A leucine on one of the target's helices was a meeting point for the starting nanobody, whose CDR1 and CDR3 loops both lay against it. The target was a DUF4168 domain-containing protein from Acetobacteraceae. All structures and binding effects described here came from calculation rather than experiment.

Target sequence: MENDMASFQTGNSGDAQPGSRPDNDMVSRVGVAAGKIALIQQEFTIQAQAETESDAREALAARARADAERAIDEQGISIQDYNAVLTAAETDKDLEQRLLEAAREVI

Starting nanobody: QVQLVESGGGLVQAGGSLRLSCAASGIIPSINYTGWYRQAPGKERELVAGIDSRNGRTYYADSVKGRFTISRDNAKNTVYLQMNSLKPEDTAVYYCAARAILKSFEQYWGQGTQVTVSS

Structure prediction before any mutation:
Amino acid sequence: MENDMASFQTGNSGDAQPGSRPDNDMVSRVGVAAGKIALIQQEFTIQAQAETESDAREALAARARADAERAIDEQGISIQDYNAVLTAAETDKDLEQRLLEAAREVI
Amino acid sequence: QVQLVESGGGLVQAGGSLRLSCAASGIIPSINYTGWYRQAPGKERELVAGIDSRNGRTYYADSVKGRFTISRDNAKNTVYLQMNSLKPEDTAVYYCAARAILKSFEQYWGQGTQVTVSS
């Protein structure tokens, strides 16, 4: 249930500032972060399944959350902008494809 | 948006086999990972088998290694779980779950299919 970092997705503030479509640099940064996060989540899933103690599973989840936040921060983008771009991609296939191209560079 | 539908569950005698299917439909994102989970009454849901959709690497829980095989048919957007040498302890509701590359911390779940192994 809480093993998927759901709180990470919701952020602690509203949508990013309204504006034009994300530029290529933003798309590249968001995509790279998303790719790194996919690897982090996959490793967490495998590690957590092998762990029988609740405290140890929570520690693994906390580390995965921290690593995901660091991946976003290392790209120089806010969590709010990250989430806004991914939300936009749900209804914009061209944006989705460009994000996937960037994500595939790291996965 | 994506919908996962399991099929292939049922009642089988110990030593028998079943093949579960997890078909993805609707608006299907690029899938990073698909897993089969199971939950028996009174027990926690556990990951039984998983497959990385890009490179085909697989994971199996120790309790099913050598008996279960996960595979993927990309053309059909379907992931399978071949379950051989079934034991009463394999009785559970089996769920498939998938993670998209871009929203990997979010899992899409099927509704589950019952597998009952009689002794």
């Amino acid at each position: 249930m809480e093993n998927d970092m759901a709180s990470f997705q919701t952020g602690n503030s509203g949508d990013a500032q309204p504006g034009s479509r994300p530029d290529n640099d933003m798309v590249s940064r968001v995509g790279v972060a998303a790719g790194k996060i996919a690897l982090i989540q996959q490793e967490f899933t495998i590690q957590a399944q092998a762990e029988t103690e609740s405290d140890a599973r929570e520690a693994l989840a906390a580390r995965a959350r921290a690593d995901a936040e660091r991946a976003i921060d290392e790209q120089g983008i806010s969590i709010q902008d990250y989430n806004a771009v991914l939300t936009a991609a749900e209804t914009d296939k061209d944006l989705e494809q460009r994000l996937l191209e960037a994500a595939r560079e790291v996965i | 948006q994506v919908q996962l539908v399991e099929s292939g569950g049922g009642l089988v005698q110990a030593g028998g086999s079943l093949r579960l299917s997890c078909a993805a439909s609707g608006i299907i994102p690029s899938i990073n990972y698909t897993g089969w989970y199971r939950q028996a009454p009174g027990k926690e849901r556990e990951l039984v088998a998983g497959i990385d959709s890009r490179n085909g690497r697989t994971y199996y829980a120790d309790s099913v290694k050598g008996r279960f095989t996960i595979s993927r048919d990309n053309a059909k957007n379907t992931v399978y779980l071949q379950m051989n040498s079934l034991k009463p302890e394999d009785t559970a509701v089996y769920y498939c779950a998938a993670r998209a590359i871009l929203k990997s911390f979010e899992q899409y779940w099927g509704q589950g299919t019952q597998v009952t192994v009689s002794s």

Residues are numbered sequentially along each chain, not by an antibody scheme. That leucine was target Leu100, contacted by binder Ser30, Ile101 and Leu102. Elsewhere, binder Lys103 formed a salt bridge with target Glu90, and CDR2 reached target Gln42, Gln49 and Ile107. Each candidate was built on and compared with the best design so far, called the template. Mutations always refer to the binder.

## Candidate 1: positions 30 and 59

Ser30 to Phe in CDR1 was paired with Tyr59 to Trp in CDR2. The serine had rested on target Leu100 and the tyrosine on target Gln49. The pair was predicted to be strongly deleterious, and the starting design remained the template. No reliable pose emerged. Both side chains grew, so crowding was possible, but neither could be blamed individually.

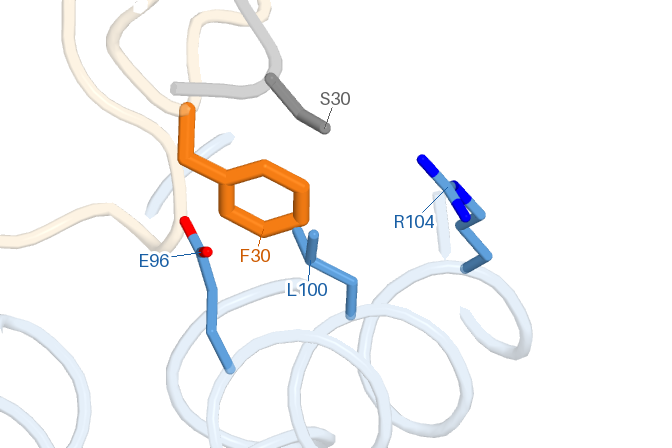
Ser30 to Phe, laid onto the earlier pose near target Glu96, Leu100 and Arg104, with the old side chain gray, the new one orange and target residues blue. Each close-up shows one of several predicted models, with close polar atoms joined by dashes; only those that persist from model to model count as bonds in the text.

## Candidate 2: positions 29 and 30

Two CDR1 neighbors changed, Pro29 to Ser and Ser30 to Arg. The proline had only grazed target Glu96, while the serine lay on Leu100. The modelled interaction got stronger, and this became the template.

Arg30 lay against target Glu96 and formed a salt bridge with it, and the Ser29 backbone hydrogen-bonded to target Arg104. Binder Asn32 gained contact with target Ile107, binder Arg54 bonded to the Arg104 backbone, and binder Tyr59 shifted from Gln49 to Ile46. Charge pairing and a loop freed from proline's constraint could both have contributed.

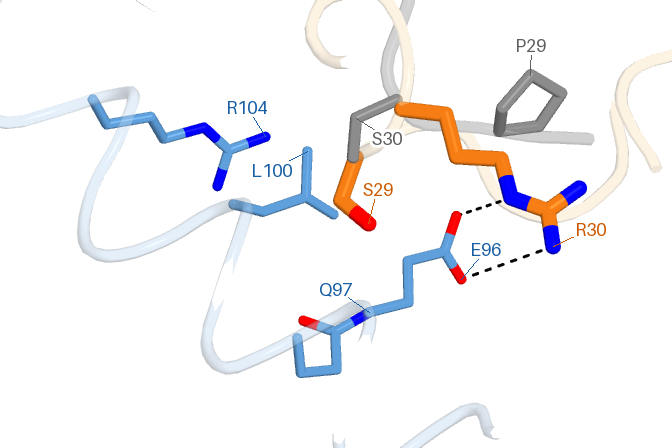
Ser30 to Arg and Pro29 to Ser, with target Glu96, Gln97, Leu100 and Arg104.

## Candidate 3: position 32

Asn32 to Val replaced the CDR1 residue lying against target Ile107. This candidate was far inferior by the score and was dropped.

Valine touched both Ala38 and Ile107, and binder Arg30 and Arg99 gained contacts. However, binder Arg54 and Ile101 lost their hold on target Arg104, and binder Lys103 left Leu86. The branched side chain may have shifted the loops, costing more than its hydrophobic contact returned.

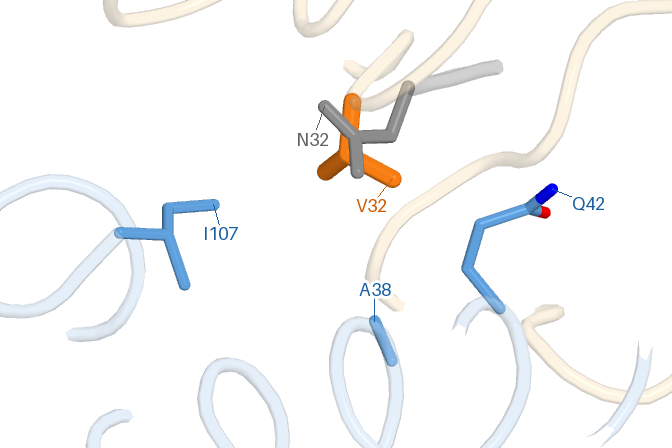
Asn32 to Val, with target Ala38, Gln42 and Ile107.

## Candidate 4: position 105

Phe105 to Trp enlarged a CDR3 ring that, in this template, contacted target Met5, Gln9 and Gln41, while its backbone bonded to Asn3. The mutation was predicted to weaken binding, so phenylalanine stayed.

Tryptophan lay against target Ile37, Gln41 and Ala64 instead. Binder Asn32 lost Ile107, Arg99 lost a hydrogen bond to Thr45, and Ile101 lost Arg104. Accommodating the larger ring probably disturbed the rest of the interface.

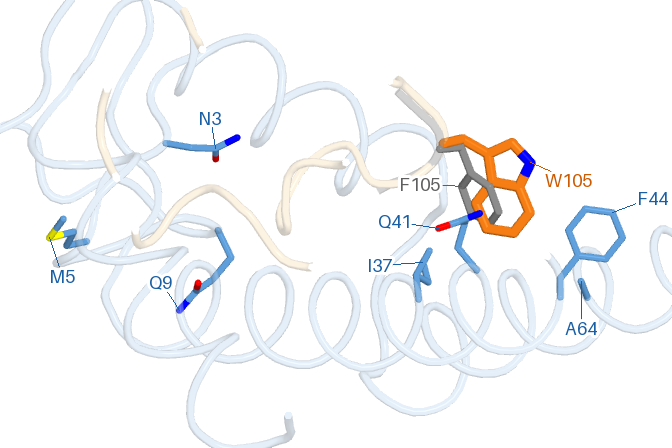
Phe105 to Trp, with target residues including Met5, Gln9, Ile37, Gln41 and Ala64.

## Candidate 5: positions 29 and 102

Ser29 to Gln came with Leu102 to Ile. The serine's backbone had bonded to target Arg104, and the CDR3 leucine had nestled against target Leu99 and Leu100. Predicted binding weakened sharply, and the template stood.

The complex could not be placed with confidence. Isoleucine branches closer to the backbone than leucine and may have fitted the patch poorly, but the longer side chain at position 29 was an equally possible cause.

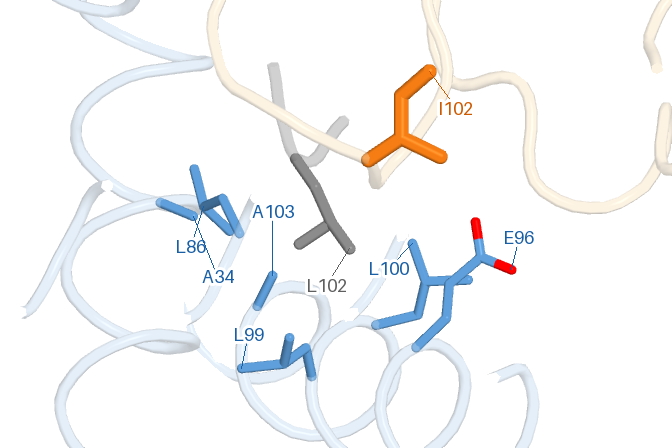
Leu102 to Ile, laid onto the earlier pose among target Ala34, Leu86, Leu99 and Leu100.

## Candidate 6: position 29

Ser29 to Val was made alone, at the residue whose main chain bonded to target Arg104. It was predicted to be highly deleterious and was not kept.

Valine made no consistent target contact. Binder Arg30 gained Leu100, but Arg54 and Ile101 lost target Arg104, and Asn32 lost Ile107. Although the original bond came from the backbone, the small polar side chain may have allowed the loop shape that presented it.

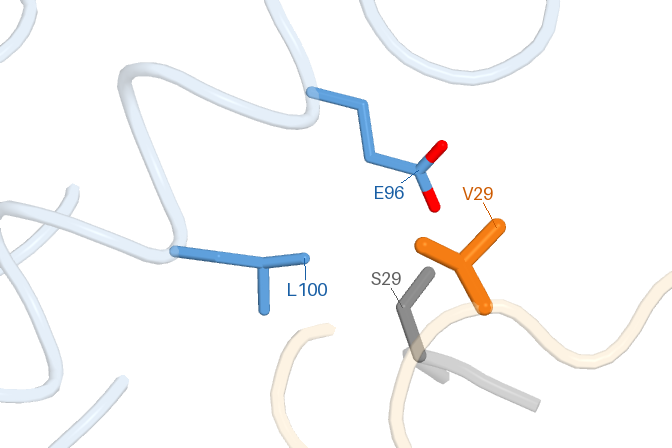
Ser29 to Val, with the old binder laid onto the new pose near target Glu96 and Leu100.

## Candidate 7: position 101

Ile101 to Trp altered the CDR3 residue set against target Leu100, Arg104 and Ile107. The modelled interaction got much weaker, and isoleucine was retained. No dependable pose was found. Tryptophan is also hydrophobic, so its size and flat shape were the likelier problems on this stretch of helix.

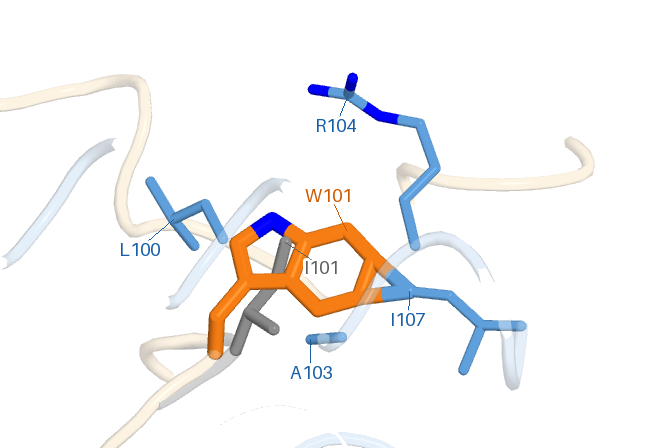
Ile101 to Trp, with target Leu100, Ala103, Arg104 and Ile107.

## Candidate 8: positions 30, 52 and 101

This candidate combined Arg30 to Phe, Asp52 to Tyr and Ile101 to Val. Arg30 had paired with target Glu96, Asp52 in CDR2 had brushed Gln42, and Ile101 had contacted Leu100, Arg104 and Ile107. By the score it was greatly inferior, leaving the template unchanged.

Its binding position was uncertain. It removed a salt bridge, added bulk to CDR2 and shortened a hydrophobic contact, and these effects could not be separated.

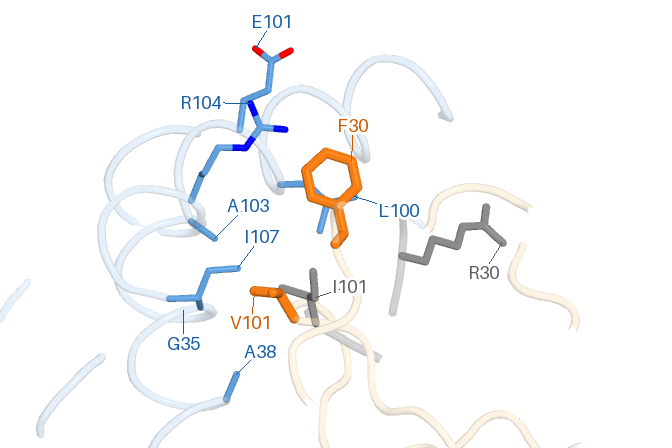
Ile101 to Val and Arg30 to Phe, with target residues including Ala38, Leu100, Arg104 and Ile107.

## Candidate 9: positions 30 and 33

Within CDR1, Arg30 to Tyr accompanied Tyr33 to Asn. The arginine had bridged to target Glu96, and the tyrosine had leaned on Gln42. Together they were predicted to weaken binding and were discarded.

Tyr30 settled on target Leu100 and Arg104, while Asn33 hardly reached Gln41 and Gln42. Binder Asn32, Arg99 and Ile101 also lost contacts. The new aromatic packing apparently did not compensate for giving up both the charge pair and the ring at position 33.

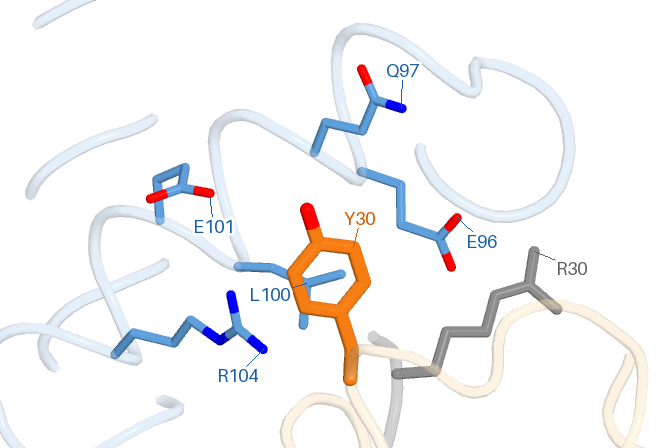
Arg30 to Tyr, with target residues including Glu96, Leu100 and Arg104.

## Candidate 10: positions 54, 99 and 104

The mutations were Arg54 to Val in CDR2, with Arg99 to Gln and Ser104 to Pro in CDR3. Arg54 had touched target Ile107 and bonded to the backbones of Arg104 and Ile107. Arg99 had bonded to Gln41 and Thr45, and Ser104 had rested on Ala38. The combination was predicted to be beneficial and became the template.

Val54 now contacted target Leu39, Gln99 lay on Ala38 and bonded to its backbone, and Pro104 sat against Ile37 and Gln41. Binder Tyr33 exchanged packing on Gln42 for a backbone hydrogen bond to it, while Lys103 lost Leu86. Shorter residues at 54 and 99 may have let this helix sit closer, and proline may have stiffened CDR3, but the gain could be assigned only to the set.

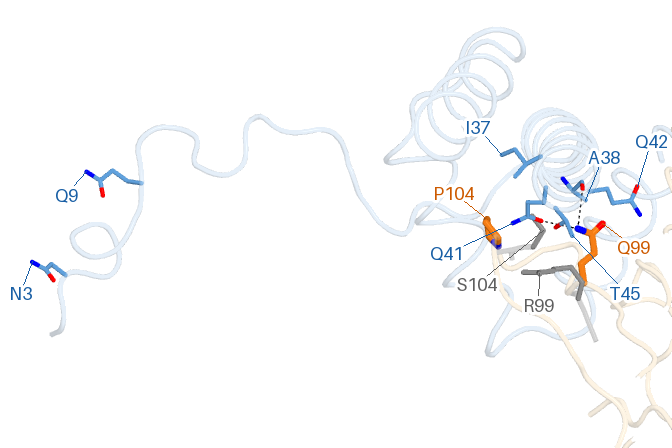
Arg99 to Gln and Ser104 to Pro, with target residues including Ile37, Ala38, Gln41 and Thr45.

## Candidate 11: positions 30, 101 and 104

Arg30 to Thr, Ile101 to Met and Pro104 to Ile were introduced together. Arg30 had paired with target Glu96, though close to the like-charged Lys93. Ile101 had contacted Leu100, Arg104 and Ile107, and Pro104 had contacted Ile37 and Gln41. A large loss of binding was predicted, and none was carried forward.

No convincing pose remained. Any relief from Lys93 was presumably outweighed by losing the salt bridge, reshaping CDR3, or both.

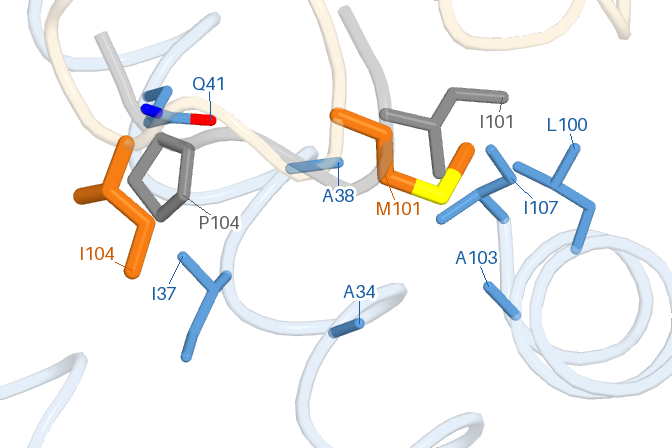
Ile101 to Met and Pro104 to Ile, with target residues including Ile37, Gln41, Leu100 and Ile107.

## Candidate 12: positions 53, 54 and 102

Ser53 to Gly and Val54 to Gly were joined by Leu102 to Asn. The Ser53 backbone had bonded to target Gln42, Val54 had touched Leu39, and Leu102 had lain among Leu86, Leu99 and Leu100. The result was far inferior by the score, so the template held.

The model gave no trustworthy placement. Adjacent glycines could have loosened CDR2, and a polar amide would be expected to suit a patch of leucines poorly.

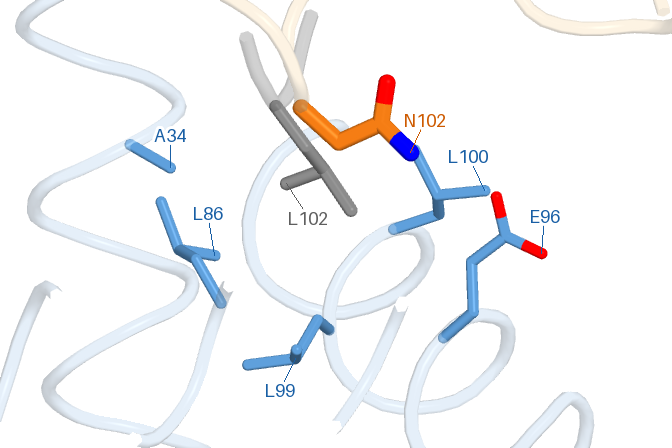
Leu102 to Asn, laid onto the earlier pose among target Ala34, Leu86, Leu99 and Leu100.

## Candidate 13: position 29

Ser29 to Val was tested on the current template, where the serine's backbone still bonded to target Arg104. The modelled interaction became much weaker, and serine stayed. This time there was no reliable pose at all. Seeing the penalty on both templates suggested a local requirement of CDR1, little helped by the changes in the other loops.

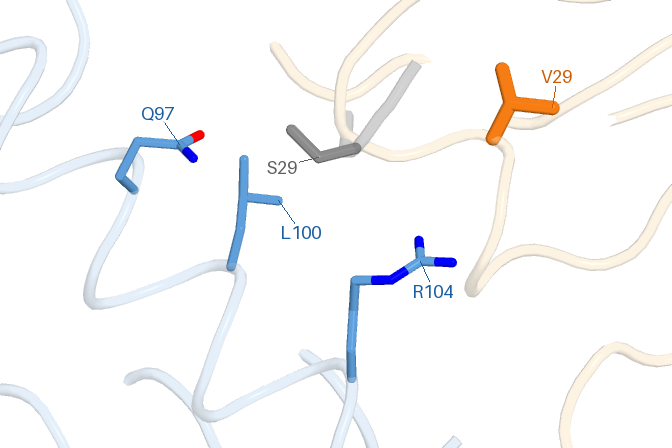
Ser29 to Val, laid onto the earlier pose near target Gln97, Leu100 and Arg104.

## Candidate 14: position 104

Pro104 to Thr replaced the ring resting on target Ile37 and Gln41. This was predicted to weaken binding greatly and was set aside.

Threonine only skimmed target Met5, Ile37, Gln41 and Tyr82. Binder Tyr33 reverted from its backbone bond to simple packing on Gln42, and Gln99 gained contact with Gln41. Proline probably supplied both a snug nonpolar surface and a backbone constraint that positioned the loop.

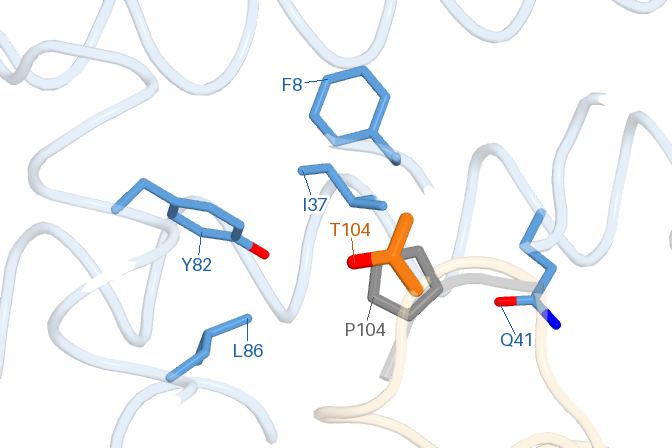
Pro104 to Thr, with target Phe8, Ile37, Gln41, Tyr82 and Leu86.

## Candidate 15: position 59

Tyr59 to Leu changed the CDR2 residue lying on target Ile46. The candidate was inferior by the score, and tyrosine remained. Leucine kept Ile46 and added Ala50, so the contacts did not explain the decline. Tyrosine's broad ring may simply have covered this surface better.

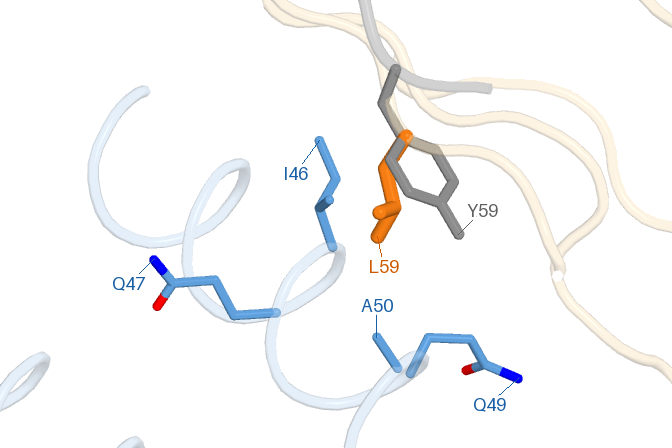
Tyr59 to Leu, with target Ile46, Gln47, Gln49 and Ala50.

## Candidate 16: position 105

Phe105 to Ala removed a CDR3 ring that by now packed only against target Gln41. The mutation was predicted to strengthen binding, and the candidate became the template.

Alanine scarcely touched Gln41, and no new contact accounted for the gain. Taken with the tryptophan result, this suggested that bulk here hindered the seating of the loop more than it helped.

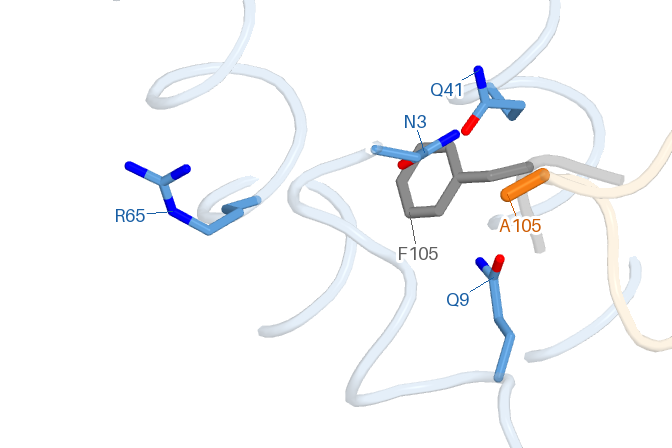
Phe105 to Ala, with target Asn3, Gln9, Gln41 and Arg65.

## Candidate 17: positions 33, 54 and 102

Tyr33 to Val, Val54 to Lys and Leu102 to Val were combined. Tyr33 had bonded through its backbone to target Gln42, Val54 had contacted Leu39, and Leu102 had contacted Leu99 and Leu100. The set was predicted to be severely deleterious and was dropped.

No pose could be assigned with confidence. Valine may have been too short to reach the leucine patch, but the lost ring at 33 and the charge beside Leu39 were also plausible causes.

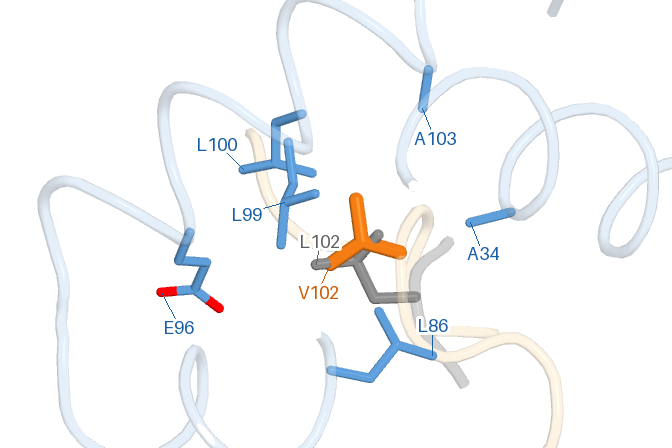
Leu102 to Val, with target residues including Ala34, Leu86, Leu99 and Leu100.

## Candidate 18: position 33

Tyr33 to Phe removed the hydroxyl from a CDR1 residue whose backbone bonded to target Gln42. This candidate was superior by the score and became the template.

Phe33 kept the same backbone bond, so the target contacts did not explain the improvement. The ring may have supported the binder's own loops, with the hydroxyl an unnecessary polar group.

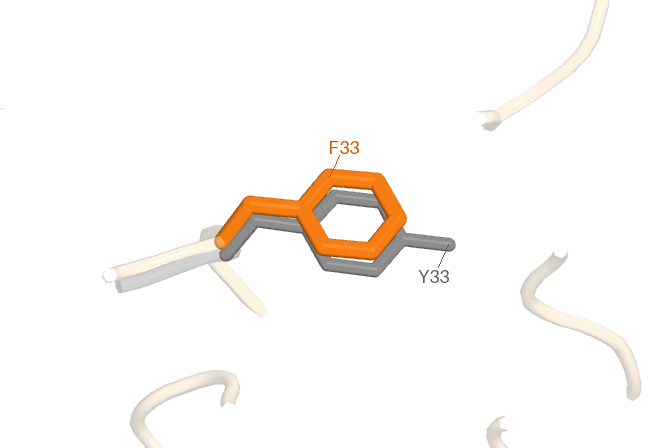
Tyr33 to Phe, with no target residue close enough to be drawn.

## What the target wanted

Candidate 18 was the best design overall, far superior to the start by the score and with a confidently predicted interface. It carried Pro29 to Ser, Ser30 to Arg, Tyr33 to Phe, Arg54 to Val, Arg99 to Gln, Ser104 to Pro and Phe105 to Ala.

Final nanobody: QVQLVESGGGLVQAGGSLRLSCAASGIISRINFTGWYRQAPGKERELVAGIDSVNGRTYYADSVKGRFTISRDNAKNTVYLQMNSLKPEDTAVYYCAAQAILKPAEQYWGQGTQVTVSS

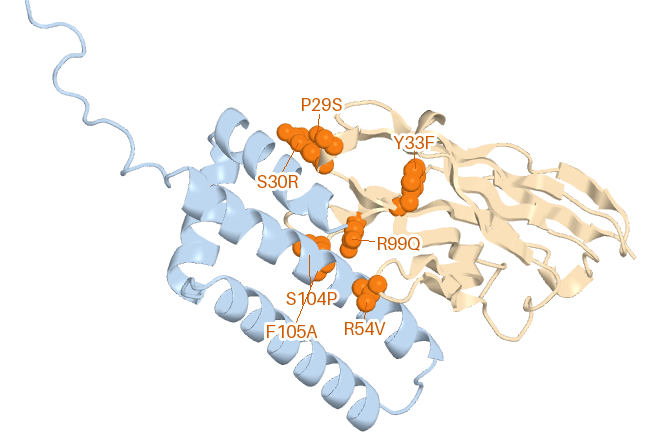
The final complex, with the target pale blue, the binder pale orange and the side chains that differ from the start as orange spheres.

The predictions favored an aliphatic center, with binder Ile101 against target Leu100, Arg104 and Ile107, and binder Leu102 against Leu86, Leu99 and Leu100. Beside it, binder Arg30 and Lys103 supplied positive partners for target Glu96 and Glu90. Support for Leu102 and Arg30 came only from combined mutations, and Lys103 was never varied.

Along the helix from target Ile37 to Gln49, the models preferred proline at binder position 104 against Ile37, Ala38 and Gln41, and tyrosine at 59 against Ile46 and Gln49. Gln99 on Ala38 and Val54 on Leu39 belonged to a favored set. Main-chain hydrogen bonds tied binder residues 29 and 31 to target Arg104, residues 33, 51 and 53 to Gln42, and framework Leu47 to Gln49. The loops did best with serine at 29, asparagine at 32, phenylalanine at 33 and alanine at 105.

The predictions argued against tryptophan at 101 or 105, valine at 29 or 32, threonine at 104 and leucine at 59. Extra hydrophobic contact was not enough on its own: the favored side chains appeared to be those that fitted closely and left the neighboring contacts in place.